# Mutating a minibinder against a Pseudomonas DUF2591 protein

The target was a DUF2591 domain-containing protein from Pseudomonas.

Target sequence: MIDLTFISGNITHDDLSSLKGISPSDQIDFLKEDMLQVEYCARLLLDVGWYPSFNINGAFQIRVIKNHHWEEPIFYSKAKTIDSLIEEIVEAQKIISKEA

Starting minibinder sequence: SEEERLEIKRRMIEEVIRKIEEVIRLMEENGDDSNDYRTLRHMLEEWREALERYGRLPYSKALRHYGDTMEYLDSVLEELERRRQ

The predicted pose of the binder on its target:
Amino acid sequence: MIDLTFISGNITHDDLSSLKGISPSDQIDFLKEDMLQVEYCARLLLDVGWYPSFNINGAFQIRVIKNHHWEEPIFYSKAKTIDSLIEEIVEAQKIISKEA
Amino acid sequence: SEEERLEIKRRMIEEVIRKIEEVIRLMEENGDDSNDYRTLRHMLEEWREALERYGRLPYSKALRHYGDTMEYLDSVLEELERRRQ
């Protein structure tokens, strides 16, 4: 299981914490869009998913969306490992704290 | 208007579904059982669910997903064409 206790916002959707701490390629059947959604003040949303879903050549996409403007995320990054995913979520929360 | 955006959203979802179905048929005709084939089978299920609940999907998010999916489908079609040569 992946520890999400460092998440400071309100988790509204979570299919991410149930993943194992192993390579994404070894659990590809669980990797899909819309795996984590977290709401923060100032109409900020953290969104994490794997794209294309269930595709070994995909990657986690980490987005911070303000005012529902999905076409213009204020933070966007990709990660292909669990460790780098956690690093990018930490960076996303730093951006969120500066925007709030 | 909100009604116009809802109708456009529904049509986008229907178009994606038809396109995925078409690409799946082409892959099956070529005996393609790759990771992309499995991805498309799952995407079809996801988009069919999105159609059933299209009011829940925000318009700007639907527009982004539509663009991403169509770009991916184009890449799969290009790979299929290369294999035929």
């Amino acid at each position: 299981m992946i520890d999400l206790t460092f998440i400071s916002g309100n988790i509204t959707h979570d299919d991410l914490s149930s993943l194992k701490g192993i390579s994404p390629s070894d659990q590809i059947d669980f990797l899909k869009e819309d795996m984590l959604q977290v709401e923060y003040c100032a109409r900020l949303l953290l969104d994490v998913g794997w794209y294309p879903s269930f595709n070994i050549n995909g990657a986690f996409q980490i987005r911070v969306i303000k005012n529902h403007h999905w076409e213009e995320p204020i933070f966007y990054s990709k990660a292909k490992t669990i460790d780098s995913l956690i690093e990018e979520i930490v960076e996303a929360q730093k951006i969120i704290s500066k925007e709030a | 208007s909100e009604e116009e955006r809802l109708e456009i959203k529904r049509r986008m979802i229907e178009e994606v579904i038809r396109k995925i179905e078409e690409v799946i048929r082409l892959m099956e005709e070529n005996g393609d059982d790759s990771n992309d084939y499995r991805t498309l089978r799952h995407m079809l299920e996801e988009w069919r669910e999105a159609l059933e609940r299209y009011g829940r999907l925000p318009y700007s998010k639907a527009l982004r997903h539509y663009g991403d999916t169509m770009e991916y489908l184009d890449s799969v079609l290009e790979e299929l064409e290369r294999r035929r040569q």

All structures, and every verdict on how a mutation affected binding, were computed rather than measured.

## Trial 1: H42Y/H65F

Two binder histidines were replaced together: His42 on helix 2, which lay against target Phe54, and His65 on helix 3, which only grazed target Glu33. The modelled interface improved, and this variant became the parent sequence.

Tyr42 rested on target Ser53 and Phe54, while Phe65 met target Trp70. The larger aromatic rings probably covered more surface, although neither mutation can be credited alone.

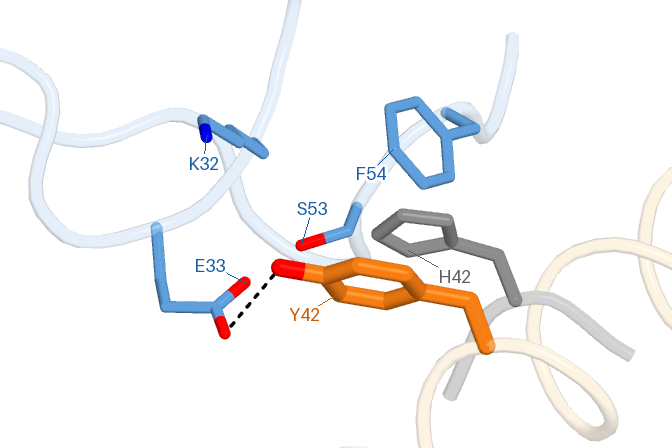
H42Y beside target Lys32, Glu33, Ser53 and Phe54, with the old side chain gray, the new one orange and target residues blue. Only one of the repeated predictions is pictured each time, with dashes for its possible hydrogen bonds; the text follows the consensus of the predictions, so the two can differ.

## Trial 2: T39Q

Glutamine replaced Thr39 on binder helix 2, which hydrogen-bonded to target Asn55 and the backbone of Ser53. The mutation was predicted to destabilize the complex greatly and was discarded.

No reliable binding pose emerged. Glutamine can form hydrogen bonds, but its amide may have reached too far to replace threonine's hydroxyl.

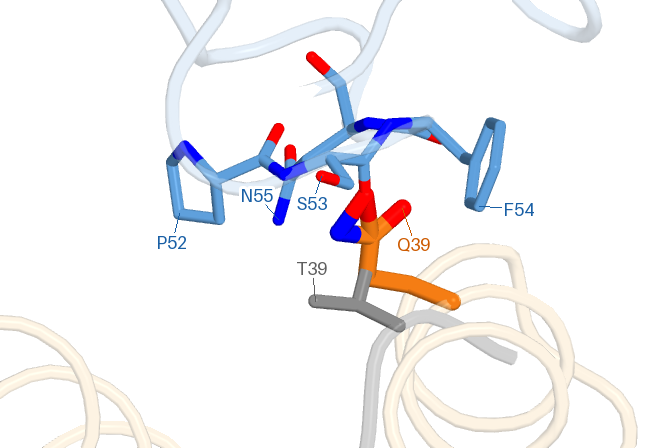
T39Q with target Pro52, Ser53, Phe54 and Asn55.

## Trial 3: N35V

Binder Asn35, one turn earlier, was changed to valine. It had hydrogen-bonded to the target backbone at Phe54 and Ile56 and leaned on Asn55. The modelled interface deteriorated, so the parent sequence stood.

The variant could not be placed with confidence. Valine's side chain cannot hydrogen-bond, which plausibly left the target backbone without a partner.

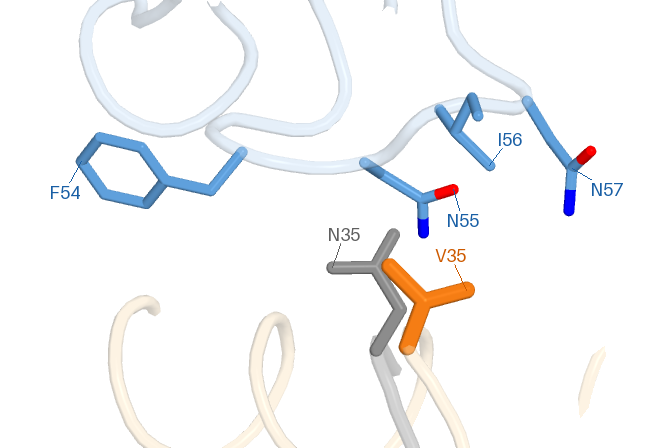
N35V with target Phe54, Asn55, Ile56 and Asn57.

## Trial 4: K61A

Alanine replaced Lys61 on binder helix 3, which formed a salt bridge with target Asp34 and lay along Trp70. A large destabilization was predicted, and lysine stayed.

The resulting pose was uncertain. Alanine presumably lacked both the charge to pair with a carboxylate and the reach to cover an indole ring.

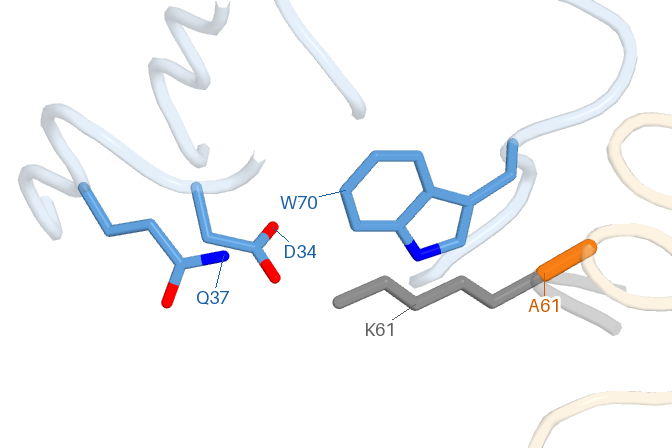
K61A with target Asp34, Gln37 and Trp70.

## Trial 5: N35F

Binder Asn35, still bonded to the backbone of target Phe54 and Ile56, was next exchanged for phenylalanine. This was predicted to destabilize the complex and was not kept.

There was no dependable pose to inspect. With both a small and a large hydrophobic residue faring worse, loss of the amide seemed a likelier cause than size.

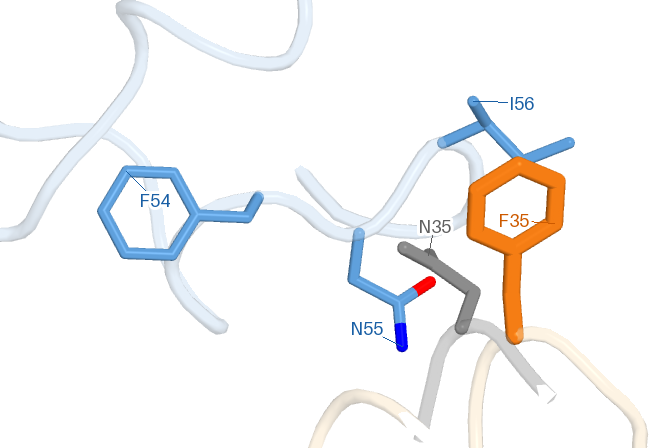
N35F with target Phe54, Asn55 and Ile56.

## Trial 6: T39L

Leucine took the place of binder Thr39, the hydrogen-bond partner of target Ser53 and Asn55. The modelled interface deteriorated sharply, and threonine was retained.

How this variant would sit remained unresolved. Together with glutamine, it suggested that the site suited a short side chain bearing a hydroxyl.

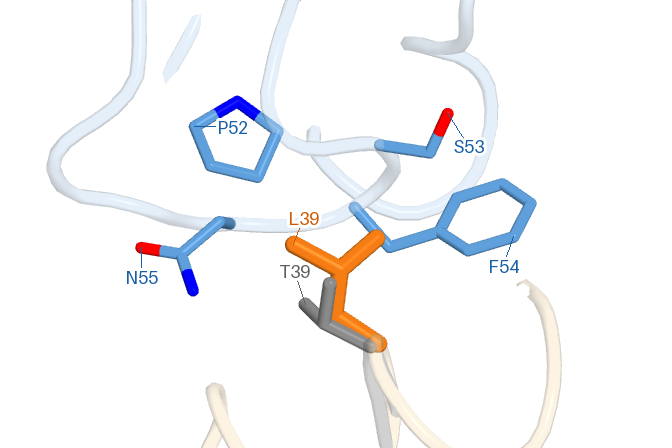
T39L overlaid on the earlier design's pose, with target Pro52, Ser53, Phe54 and Asn55.

## Trial 7: I13V

Ile13 on binder helix 1, which had no persistent contact with the target, was shortened to valine. The mutation was predicted to stabilize the complex greatly and entered the parent sequence.

Val13 had no lasting target partner either. Elsewhere, binder Lys9 gained a salt bridge to target Glu71, binder Met43 moved from target Tyr51 to Pro52, and binder Thr39 replaced Asn35 in packing against target Asn55. Asn35 also lost its bond to target Ile56. The helices may have settled differently, but the contacts do not clearly explain so large a gain.

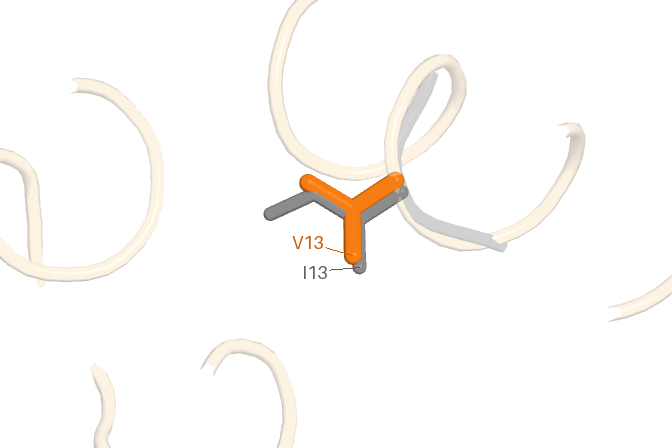
I13V with the old binder overlaid on the new pose and no target residue near enough to draw.

## Trial 8: D68E

Asp68 on binder helix 3 was lengthened to glutamate. It had touched target Tyr51, hydrogen-bonded to Gln61 and formed a salt bridge with Lys78. The modelled interface deteriorated greatly, leaving the parent sequence unchanged.

Glu68 still touched target Tyr51 but traded its polar partners for Arg63 and Tyr76, and binder Trp47 lost its hydrogen bond to target Tyr51. The charge was the same, so the extra methylene probably put the carboxylate in a less favorable place.

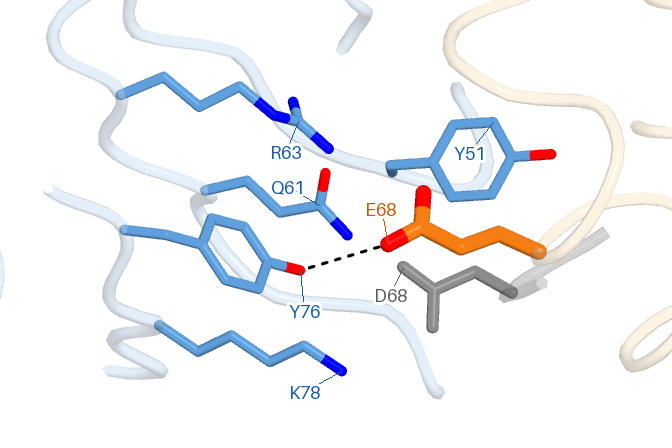
D68E with target Tyr51, Gln61, Arg63, Tyr76 and Lys78.

## Trial 9: F65V

Valine replaced binder Phe65, which by now nestled against target Glu33, Tyr51 and Gln61. The complex was predicted to be much less stable, and the mutation was dropped.

Val65 made no consistent target contact, and the bridge from binder Lys9 to target Glu71 disappeared. Hydrophobicity without the ring's reach was apparently insufficient.

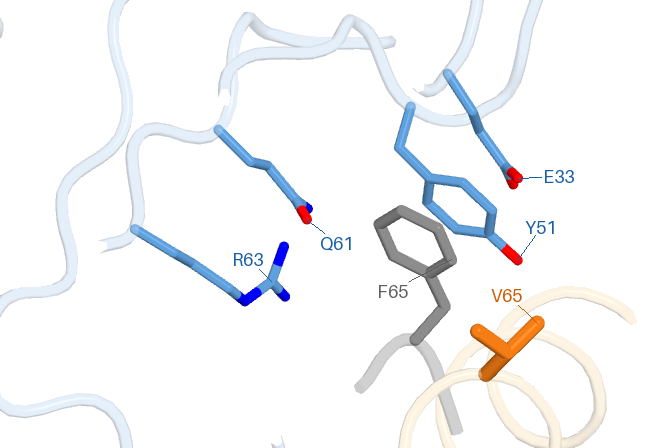
F65V with target Glu33, Tyr51, Gln61 and Arg63.

## Trial 10: Y42T

Binder Tyr42, which covered target Ser53 and Phe54, became threonine. The modelled interface deteriorated severely, so tyrosine remained.

Thr42 did not steadily reach the target, and salt bridges from binder Lys9 and Arg38 to target Glu71 and Asp29, respectively, were lost. The ring probably supplied packing that a short, branched side chain could not.

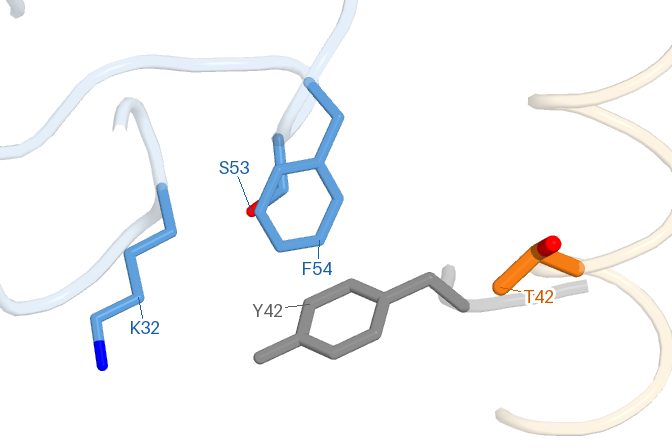
Y42T with target Lys32, Ser53 and Phe54.

## Trial 11: F65S

Serine was tried in place of binder Phe65, the ring lying against target Glu33, Tyr51 and Gln61. It was predicted to destabilize the complex strongly and was set aside.

Like valine, Ser65 kept no regular contact with the target. The similar results for polar and nonpolar replacements pointed to the missing bulk of the ring.

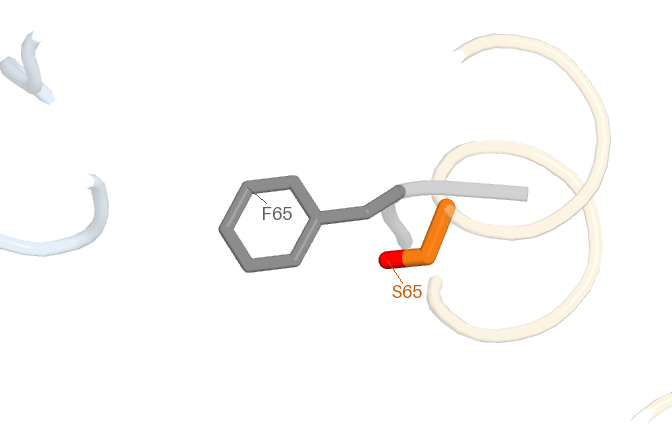
F65S with the old binder superimposed on the new pose and no target residue within drawing range.

## Trial 12: Y42S

Serine also replaced binder Tyr42, the packing partner of target Ser53 and Phe54. The modelled interface deteriorated greatly, and the parent sequence was kept.

Ser42 held no stable target contact, the binder shifted, and the same salt bridges vanished as with threonine. Both replacements had a hydroxyl, suggesting that tyrosine's value lay in its ring and reach.

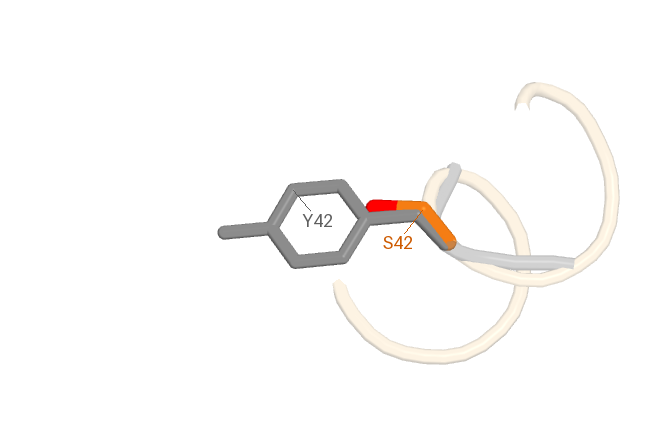
Y42S with the old binder placed on the new pose and no target residue close enough to show.

## Trial 13: K61I

Binder Lys61, still paired with target Asp34 and resting on Trp70, was changed to isoleucine. Strong destabilization was predicted, and the mutation was not carried forward.

Ile61 did not consistently engage the target. As with alanine, the likely problem was the loss of a long, flexible, positively charged side chain.

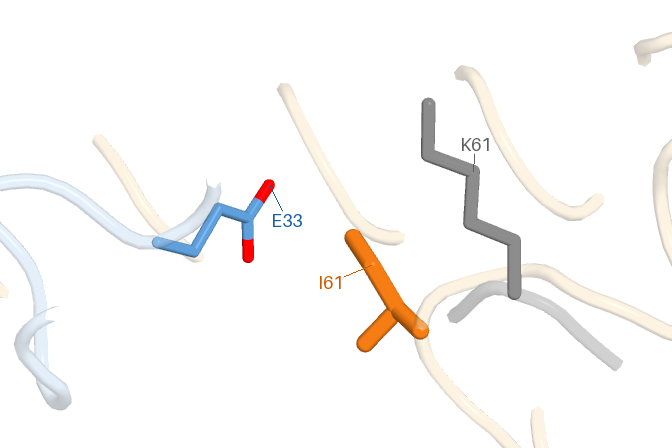
K61I with target Glu33, the old binder overlaid on the new pose.

## Trial 14: L57E

Glutamate replaced Leu57 on binder helix 3, which sat against target His68. The modelled interface improved, and the mutation joined the parent sequence.

Glu57 lay against both target His68 and Trp70 and hydrogen-bonded to each. These rings carry NH groups, so a carboxylate probably added polar interactions unavailable to leucine while the methylenes preserved packing.

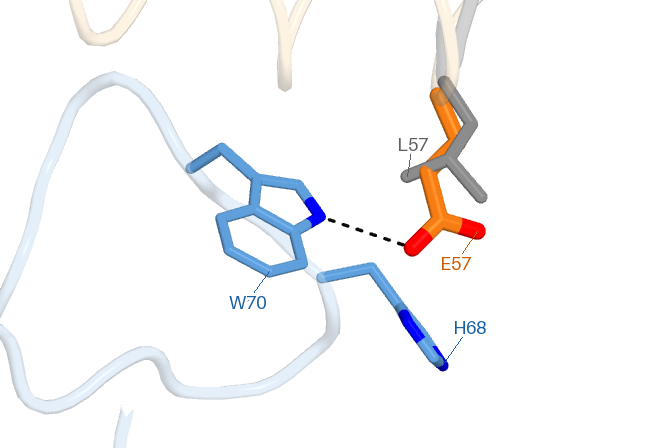
L57E with target His68 and Trp70.

## Trial 15: T39Y/R64L

Binder Thr39 became tyrosine, and Arg64 on helix 3 became leucine. Thr39 had hydrogen-bonded to target Ser53 and Asn55. Arg64 had formed salt bridges with target Asp34 and Asp47, lain against Arg63 and Trp70, and made a backbone hydrogen bond to Arg63. The pair was predicted to destabilize the complex greatly, and neither was kept.

Tyr39 touched target Ser53 without either hydrogen bond, and Leu64 only brushed target Arg63 and Trp70. Binder Lys61 took over the two aspartates, apparently without making up the loss. Either mutation, or both, could have been responsible.

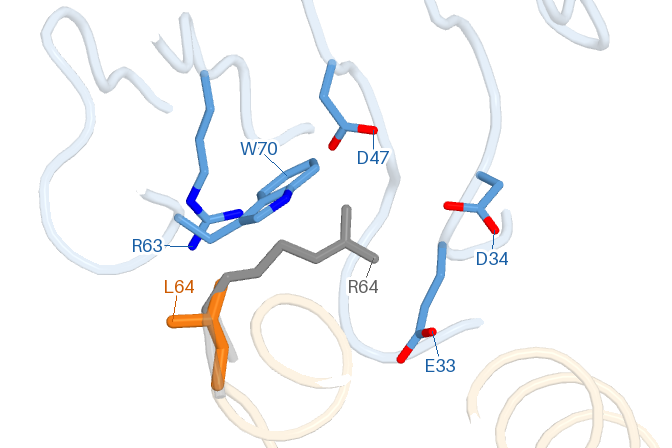
R64L with target Glu33, Asp34, Asp47, Arg63 and Trp70.

## Trial 16: S60K

Lysine replaced Ser60 on binder helix 3, which hydrogen-bonded to target Glu71. The modelled interface deteriorated sharply, and serine stayed.

Lys60 lay on target Trp70 instead of pairing with Glu71. On binder helix 2, Arg38 lost target Asp29 and Phe54, and Thr39 lost its bond to target Ser53. The longer side chain may have disturbed how the binder sat.

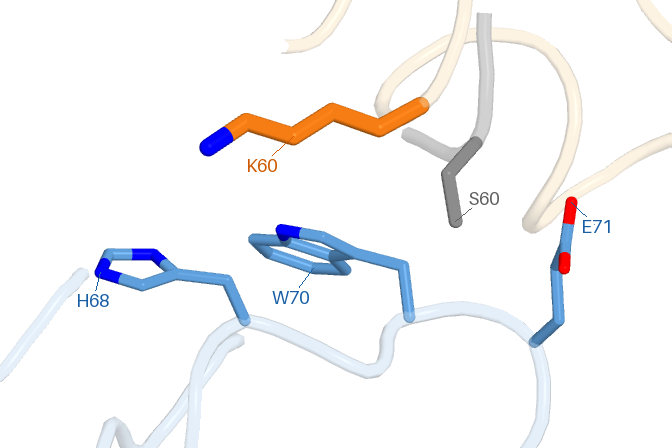
S60K with target His68, Trp70 and Glu71.

## The design carrying I13V/H42Y/L57E/H65F

The best design came from trial 14 and was predicted to form a far more stable complex than the starting binder, with a confidently modelled interface.

Final sequence: SEEERLEIKRRMVEEVIRKIEEVIRLMEENGDDSNDYRTLRYMLEEWREALERYGREPYSKALRFYGDTMEYLDSVLEELERRRQ

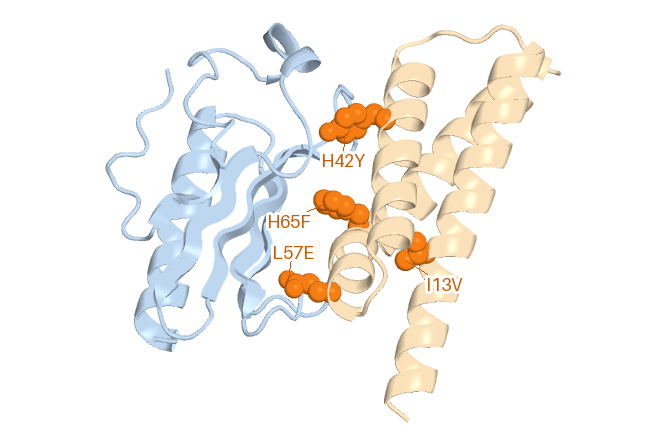
The whole final complex, with the target pale blue, the binder pale orange and side chains that differ from the start as orange spheres.

## What this target wants from a binder

The predictions favored an interface carried by binder helices 2 and 3. On helix 2, they preferred the compact polar residues Asn35 and Thr39 to bond to the target's Ser53–Asn55 loop, with an aromatic ring at position 42 lying over it.

On helix 3, they favored Phe65 and the short carboxylate of Asp68 beside target Tyr51 and Gln61, Glu57 against target His68 and Trp70, and a small Ser60 facing target Glu71. Long, positive side chains suited the region around target Asp34, Asp47 and Trp70, where binder Lys61 and Arg64 lay, although Arg64 was never changed alone. Away from the interface, valine was preferred to isoleucine at binder position 13.

The predictions argued against small residues at binder positions 42 and 65, hydrophobic replacements at 35 and 61, and longer side chains at 39, 60 and 68, even when their charge or polarity looked suitable.